Shaping a minibinder against an antirestriction protein

The surface in question is a mostly helical patch near the N-terminus of an antirestriction protein from Pseudomonadaceae. It offers nonpolar alanine, valine and methionine side chains among polar and charged ones. A 63-residue minibinder covers it, chiefly with its first helix.

Target: MKTYSDNGSRMAAAVDRVYGHRAMLIEGVLFHVADINSAQYMGGTWNFVTNDEGTLGFWYPTARDTYSVECENYFAHEAMDARSFGAACTLVALNHAIWTLHAKGNDISALSETFHALQSWVYDLGEGDEPFIDTATVAGFTD

Starting binder: MSENVKPATPVQVELIKILLKKYGFTPEEYLKDDNFKGLPEEVRDSIIATFEKHKNVEALLLS

Computed backbone of the complex, before any changes:
């Protein structure tokens, strides 16, 4: 697992390796998802996390350690950790981007495979003694 | 919203540079020649959308 925090060329290269030319669309939806689901989200910088292969990735915000969350699906949490919040927002943003691209007639088969693989990997990061992700909160946010 | 007065982020600028390089453009060539026709429509649309949503994209690309 690799984390990029430079907010520059190294992060951009990692983001491009995962999402290519769709990265800017996905990032735009990501910021919107964070904005509508947490009153405590007020912008700021984000980190980008990849698997060792650099084929899967998600963002998480760095301005706070936790975010209060209230979703339209009735999921609520007073203090969702920033890593789990960011991973959940990424999954929701990917799903929205896939639907947007599909509605325009674009081929989304590869991005759909990436979405499912990312979801599986995010849940794997919830395993072990010191998990990176709280899978219960991600599952609730993304249901 | 349809317009954003904020500058493009450093990451967004670097992503545009990476995309242009993949298709054989420098930022200068892209901006000077207005050569949108050399890019796939989806790629061109994402770059144009960034220009429309942010200020100073041209200056940041050339810096």
């Amino acid at each position: 697992m690799k984390t990029y925090s430079d907010n520059g060329s190294r992060m951009a290269a990692a983001v491009d390796r995962v999402y290519g030319h769709r990265a800017m669309l996905i990032e735009g939806v990501l910021f919107h998802v964070a904005d509508i689901n947490s009153a405590q989200y007020m912008g700021g910088t984000w980190n980008f996390v990849t698997n060792d292969e650099g084929t899967l990735g998600f963002w998480y915000p760095t301005a706070r350690d936790t975010y209060s969350v209230e979703c339209e699906n009735y999921f609520a949490h007073e203090a969702m950790d920033a890593r789990s919040f960011g991973a959940a927002c990424t999954l929701v943003a990917l799903n929205h981007a896939i639907w947007t691209l599909h509605a325009k007639g674009n081929d989304i088969s590869a991005l759909s495979e990436t979405f499912h693989a990312l979801q599986s990997w995010v849940y794997d990061l919830g395993e072990g003694d010191e998990p990176f992700i709280d899978t219960a909160t991600v599952a609730g946010f993304t249901d | 919203m349809s317009e954003n007065v904020k500058p493009a982020t450093p990451v967004q600028v670097e992503l545009i540079k990476i995309l242009l390089k993949k298709y054989g453009f420098t930022p200068e060539e892209y901006l000077k020649d207005d050569n949108f026709k050399g890019l796939p429509e989806e790629v061109r649309d994402s770059i144009i959308a960034t220009f429309e949503k942010h200020k100073n994209v041209e200056a940041l690309l050339l810096s």

All structures and binding changes here are computational predictions, not observations. Each round mutates the incumbent, the best binder so far. Residues belong to the binder unless labelled as the target's.

1. We begin with E14P, L19F and E42D. Glu14 touches target Ser9 and Ala12, Leu19 meets target His21, and Glu42 bonds with target His21 and Arg22. The variant is predicted to bind far less strongly than the incumbent. No reliable pose emerges; proline may disrupt helix 1, though its effect is not isolated.

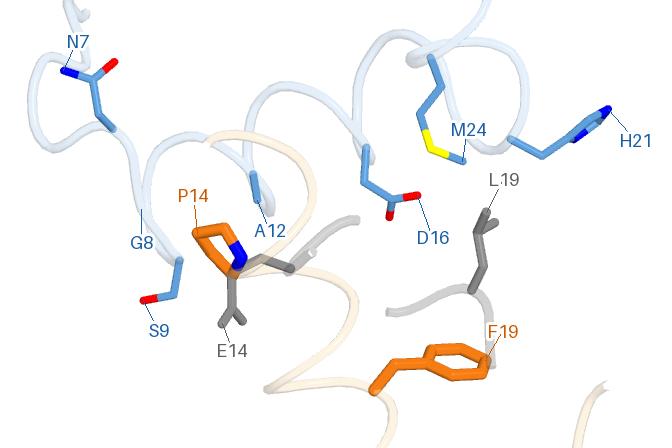
L19F and E14P overlaid on the earlier pose near target Ser9, Ala12 and His21, with old side chains gray, new ones orange and target residues blue. Each close-up shows one of several predicted models, with close polar atoms joined by dashes; a bond that most other predictions lack is treated as absent in the text.

2. Next come E14K, I18M and K22D. Glu14 and Ile18 flank target Ala12, and Lys22 forms a salt bridge with target Asp16. Binding drops steeply, per the model, and the binder cannot be placed with confidence. Reversing the charge opposite target Asp16 plausibly turns attraction into repulsion.

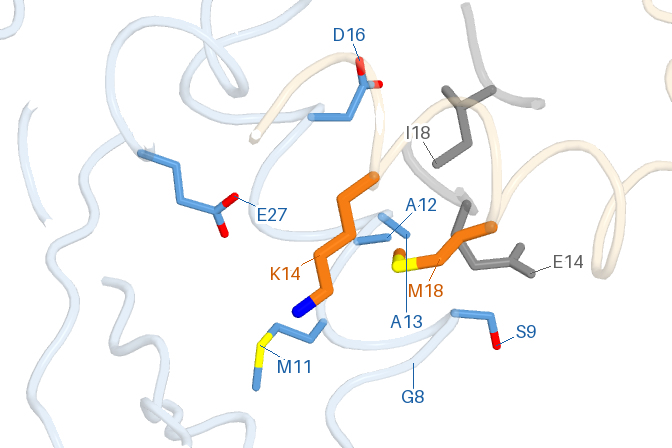
I18M and E14K overlaid on the earlier pose, near target Ser9, Ala12 and Asp16.

3. Consider L20F and V43Q. Leu20 has no lasting target contact, while Val43, in helix 4, touches target His21. Predicted engagement intensifies greatly, making this the incumbent. The binder shifts: Gln43 meets target Gly28, Leu19 reaches target Met24, and Tyr23 hydrogen-bonds to target Asp16, while Gln12 and Glu42 lose their hydrogen bonds. Phe20 stays off the interface. The new seating may explain the gain, but neither mutation can be credited alone.

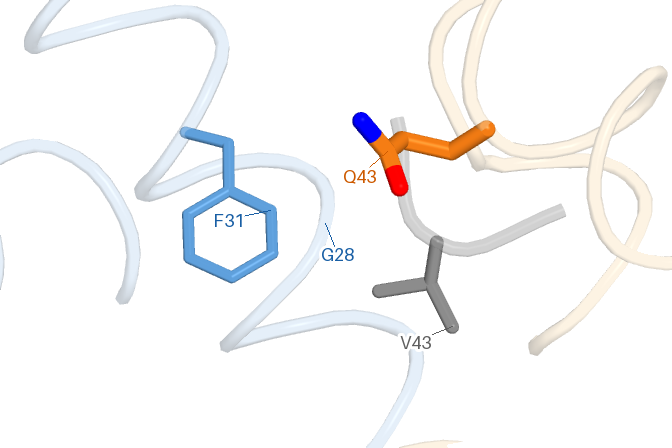
V43Q near target Gly28 and Phe31, with the old binder overlaid on the new pose.

4. This round combines L19F, D34E, K37R and I47M. Leu19 and Ile47 touch target Met24, Asp34 contacts target Lys104 and Asn106, and Lys37 grazes that same lysine. Computed affinity turns out far lower, with no dependable pose. L19F recurs from round 1, so crowding by its ring is one suspect.

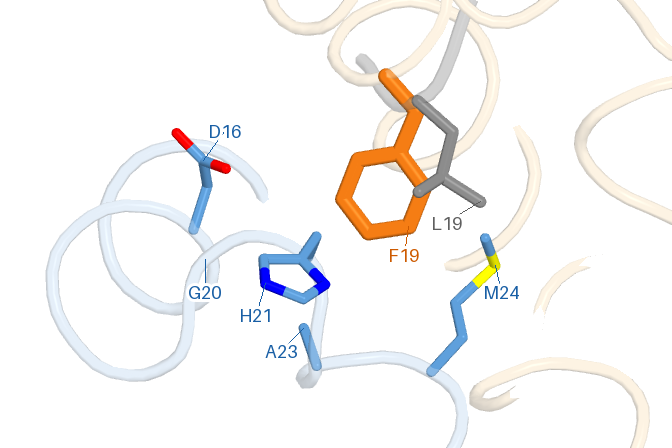
L19F beside target His21 and Met24.

5. Take E14Q, L15H, Y23I and N35D. Glu14 lies on target Ala12, Leu15 on target Val15 and Met24, and Tyr23 and Asn35 hydrogen-bond to target Asp16 and Arg22, respectively. If you make these mutations, predicted binding goes far down. The pose is uncertain, but isoleucine cannot supply tyrosine's hydrogen bond, and histidine may suit the nonpolar patch poorly.

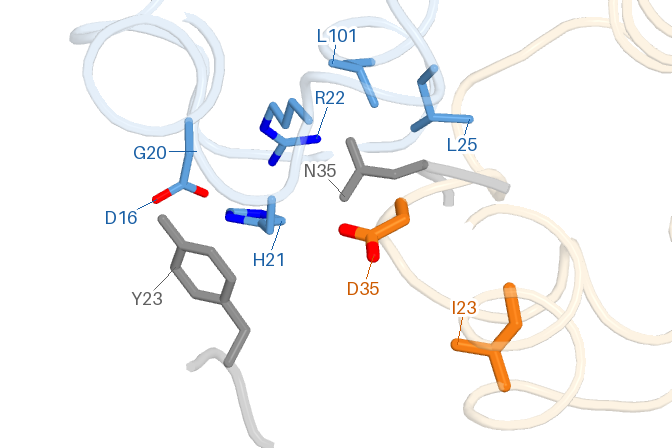
N35D and Y23I near target Asp16, His21 and Arg22.

6. E14F and I16E replace Glu14, against target Ser9 and Ala12, and Ile16, against target Met24. Binding is expected to deteriorate sharply. No convincing complex results, perhaps because a carboxylate is costly to bury against methionine.

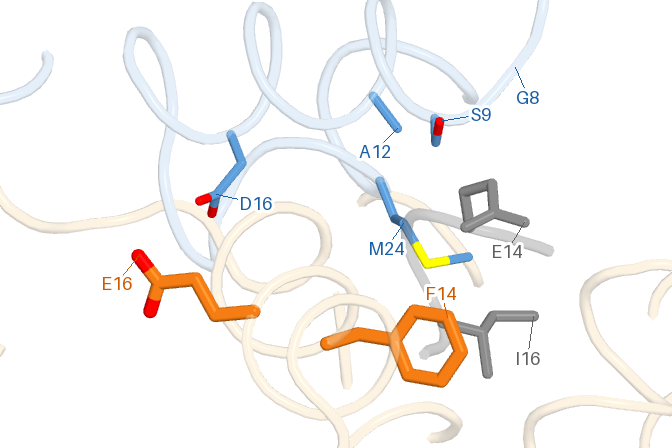
E14F and I16E overlaid on the earlier pose, near target Ala12 and Met24.

7. Now come E14Q, I18V and I47Y. Glu14 and Ile18 share target Ala12, Ile18 also meets target Asp16, and Ile47 rests on target Met24. The modelled variant binds far less strongly than the incumbent. Its placement is unresolved; valine might leave a gap, or tyrosine might crowd the methionine.

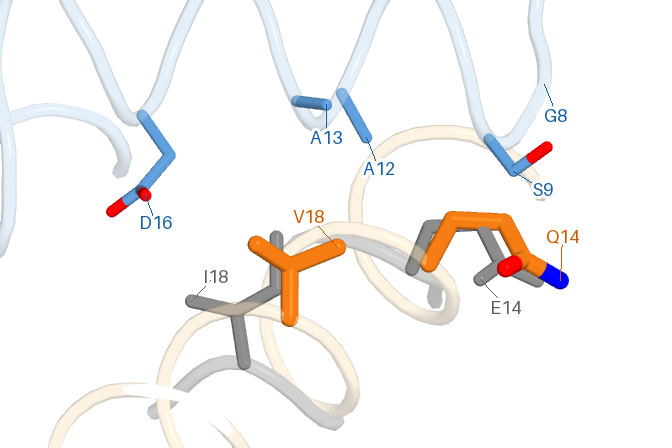
E14Q and I18V near target Ser9, Ala12 and Asp16.

8. The mutations are E14D, K22M, D34E and L39M. Glu14 touches target Ser9, Lys22 pairs with target Asp16, Asp34 bonds to target Asn106, and loop residue Leu39 covers target Leu25 and Gly28. Binding falls heavily, per the model, leaving no trustworthy pose. As in round 2, removing the salt bridge is a plausible contributor.

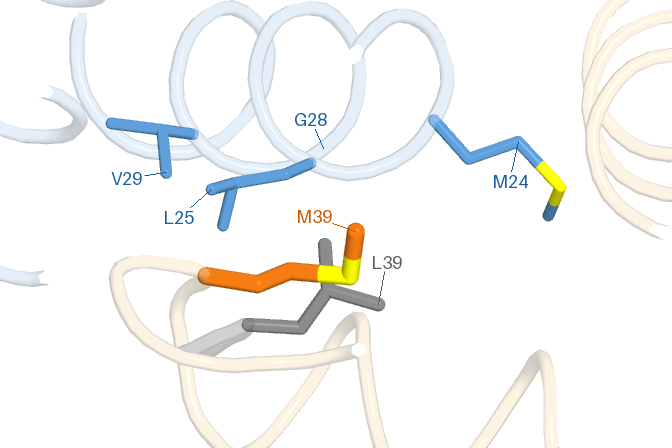
L39M overlaid on the earlier pose, near target Leu25 and Gly28.

9. V11L and Y23T alter opposite ends of helix 1. Val11 touches target Asn7, Met11 and Ala12; Tyr23 lies across target Asp16, Gly20 and His21. Predicted engagement wanes markedly. Leu11 loses target Asn7, and Thr23 makes no lasting contact, probably because it is too short to replace tyrosine's ring and hydrogen bond.

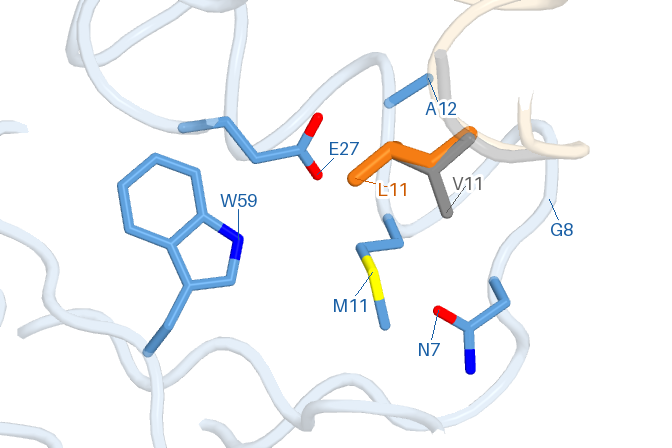
V11L beside target Asn7, Met11 and Ala12.

10. Next are Q12F, E14Y and Y30V. Gln12 and Tyr30 only brush target Met24, while Glu14 sits on target Ser9 and Ala12. Computed affinity turns out much lower. Phe12 and Val30 now rest on target Met24 and Tyr14 adds target Gly8, but Leu15 and Ile16 lose the methionine. The new packing may displace better packing.

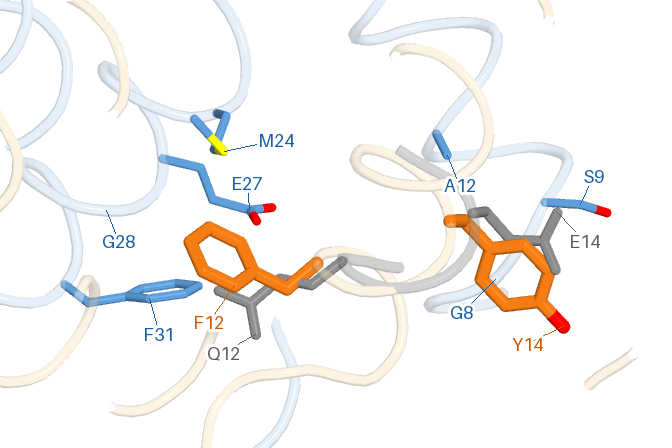
E14Y and Q12F near target Gly8, Ala12, Met24 and Glu27.

11. Consider I16T, N35R and P40A. Ile16 touches target Met24, Asn35 bonds to target Arg22, and Pro40 covers target Gly28, Val29 and His32. Make these changes and modelled binding goes down sharply. The pose shifts, the new residues merely graze the target, and Asp34 loses its contacts, although Tyr30 and Phe36 gain some. Reduced packing and repulsion between arginines could both contribute.

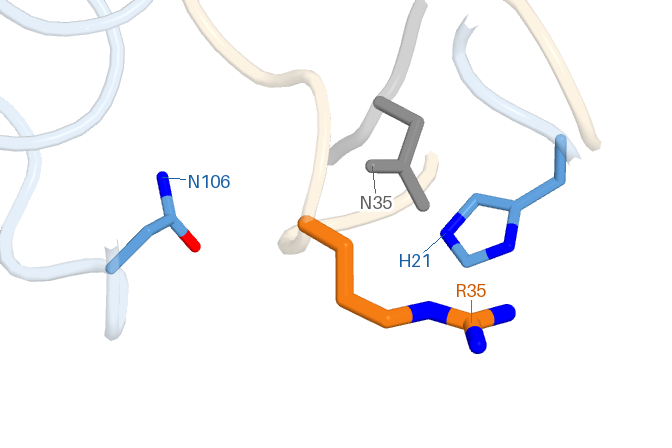
N35R near target His21 and Asn106, with the old binder overlaid on the new pose.

12. This round brings A8L, K37Q, K53E and K55P. Lys37 skims target Lys104; the others have no persistent target contact. Binding is expected to improve, and the variant becomes the incumbent. The mutated positions remain peripheral, while Gln12 gains target Met24, Leu15 gains target Ala23, and Leu19 loses target Met24. The benefit may be indirect, through charge or loop shape.

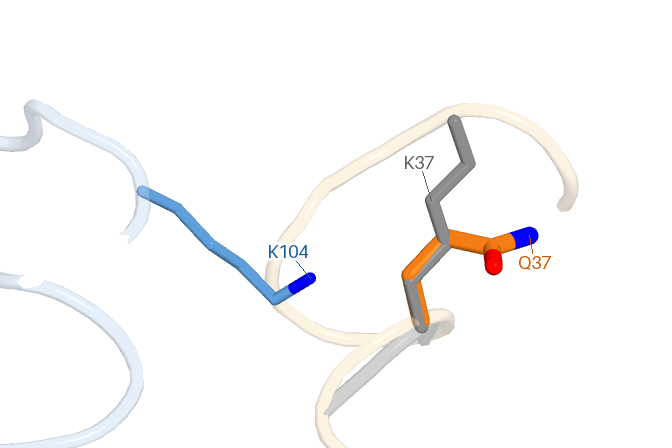
K37Q beside target Lys104.

13. D34W and Q43Y replace Asp34, which touches target Lys104 and hydrogen-bonds to target Asn106, and Gln43, which lies on target Gly28. The variant is predicted to bind much less strongly than the incumbent. Tyr43 adds target Phe31, but Trp34 keeps only the lysine contact. The lost hydrogen bond may outweigh the added packing.

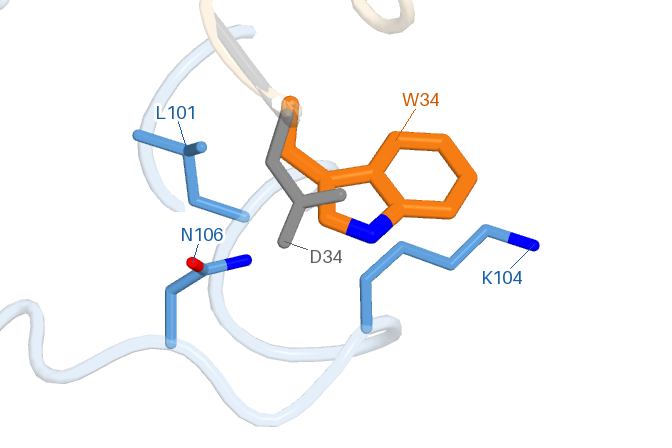
D34W near target Leu101, Lys104 and Asn106.

14. Take V11A, D34E and P40G. Val11 touches target Asn7 and Ala12, Asp34 bonds to target Asn106, and Pro40 covers target Gly28, Val29 and His32. Binding drops greatly, per the model. Ala11 gains a backbone hydrogen bond to target Asn7, but Glu34 scarcely makes contact, Gly40 disengages, and Tyr23 loses its bond to target Asp16. Several anchors seem to loosen together.

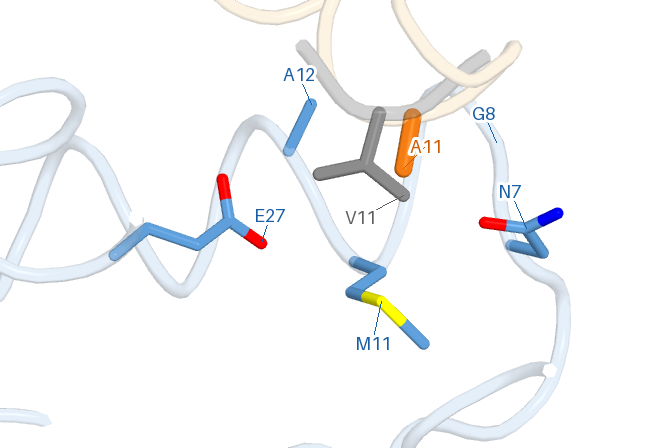
V11A beside target Asn7, Met11 and Ala12.

15. Now come V11N, N35M and L39S. Val11 meets target Asn7 and Ala12, Asn35 bonds to target Arg22, and Leu39 covers target Leu25 and Gly28. Predicted engagement wanes severely, with no well-defined pose. Making nonpolar contacts polar while removing a hydrogen-bonding amide is a likely cause.

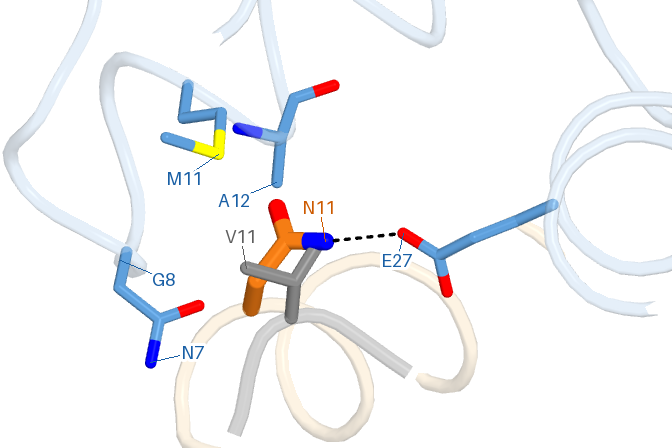
V11N near target Asn7 and Ala12.

16. K6P falls in a loop, and T50F and F51L in helix 4; none of the old residues consistently touches the target in the incumbent. Computed affinity turns out higher, so this variant takes over. The new residues also stay off the interface, and contacts do not explain the gain.

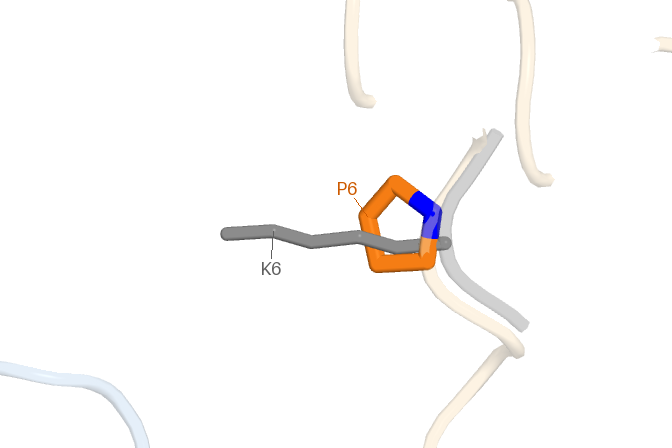
K6P, with no target residue close enough to draw.

17. The mutations are E14I, L15V, Y23W and N35H. Glu14 touches target Ser9 and Ala12; Leu15 touches target Ala12, Val15, Ala23 and Met24; Tyr23 and Asn35 bond to target Asp16 and Arg22. Binding is expected to stay about the same, and the incumbent remains. Trp23 and His35 preserve those hydrogen bonds. Val15 loses target Val15 and Ala23, while Ile14 adds target Gly8 and His35 adds target His21, Leu25 and Leu101. Gains and losses may cancel.

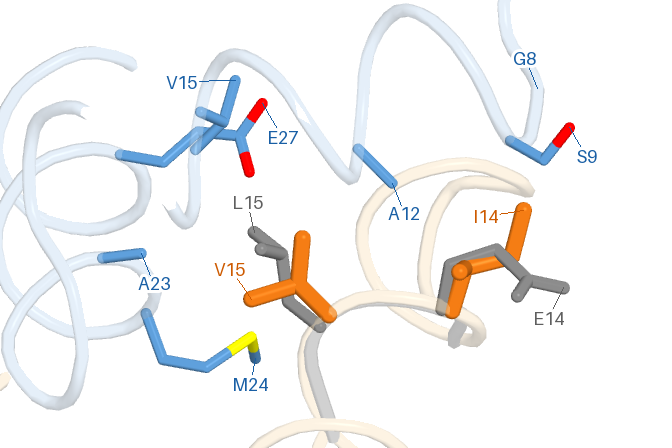
L15V and E14I near target Gly8, Ala12, Val15 and Met24.

The best design is that of round 16, carrying L20F and V43Q, then A8L, K37Q, K53E and K55P, then K6P, T50F and F51L. It is predicted to bind far better than the start, with a confidently modelled interface.

Final binder: MSENVPPLTPVQVELIKILFKKYGFTPEEYLKDDNFQGLPEEQRDSIIAFLEEHPNVEALLLS

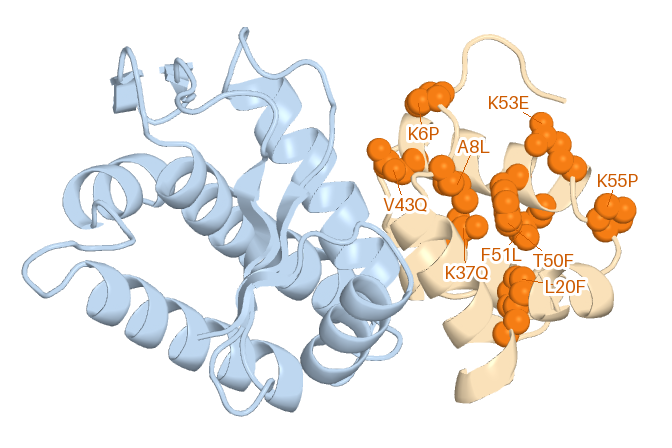
The final complex, with the target pale blue, the binder pale orange and side chains that differ from the start as orange spheres.

What does this target want? The predictions favor a nonpolar face, made of Val11, Leu15, Ile16, Ile18, Leu19 and Ile47, over target Ala12, His21 and Met24. Opposite target Asp16, they favor a positive Lys22 and a hydrogen-bonding aromatic at position 23. Further along, they favor a short Asp34 by target Asn106, a hydrogen-bond partner at position 35 for target Arg22, and Leu39, Pro40 and Gln43 against the target helix around Gly28.

Because mutations always come in groups, these preferences are inferences. Glu14, for instance, changes in many losing variants, yet isoleucine is tolerated there in round 17. The predictions argue against proline within helix 1, acidic residues facing target Asp16 or Met24, and shrinking positions 23, 39 or 40. They also reward attention to positions outside the interface, which change in every improving round.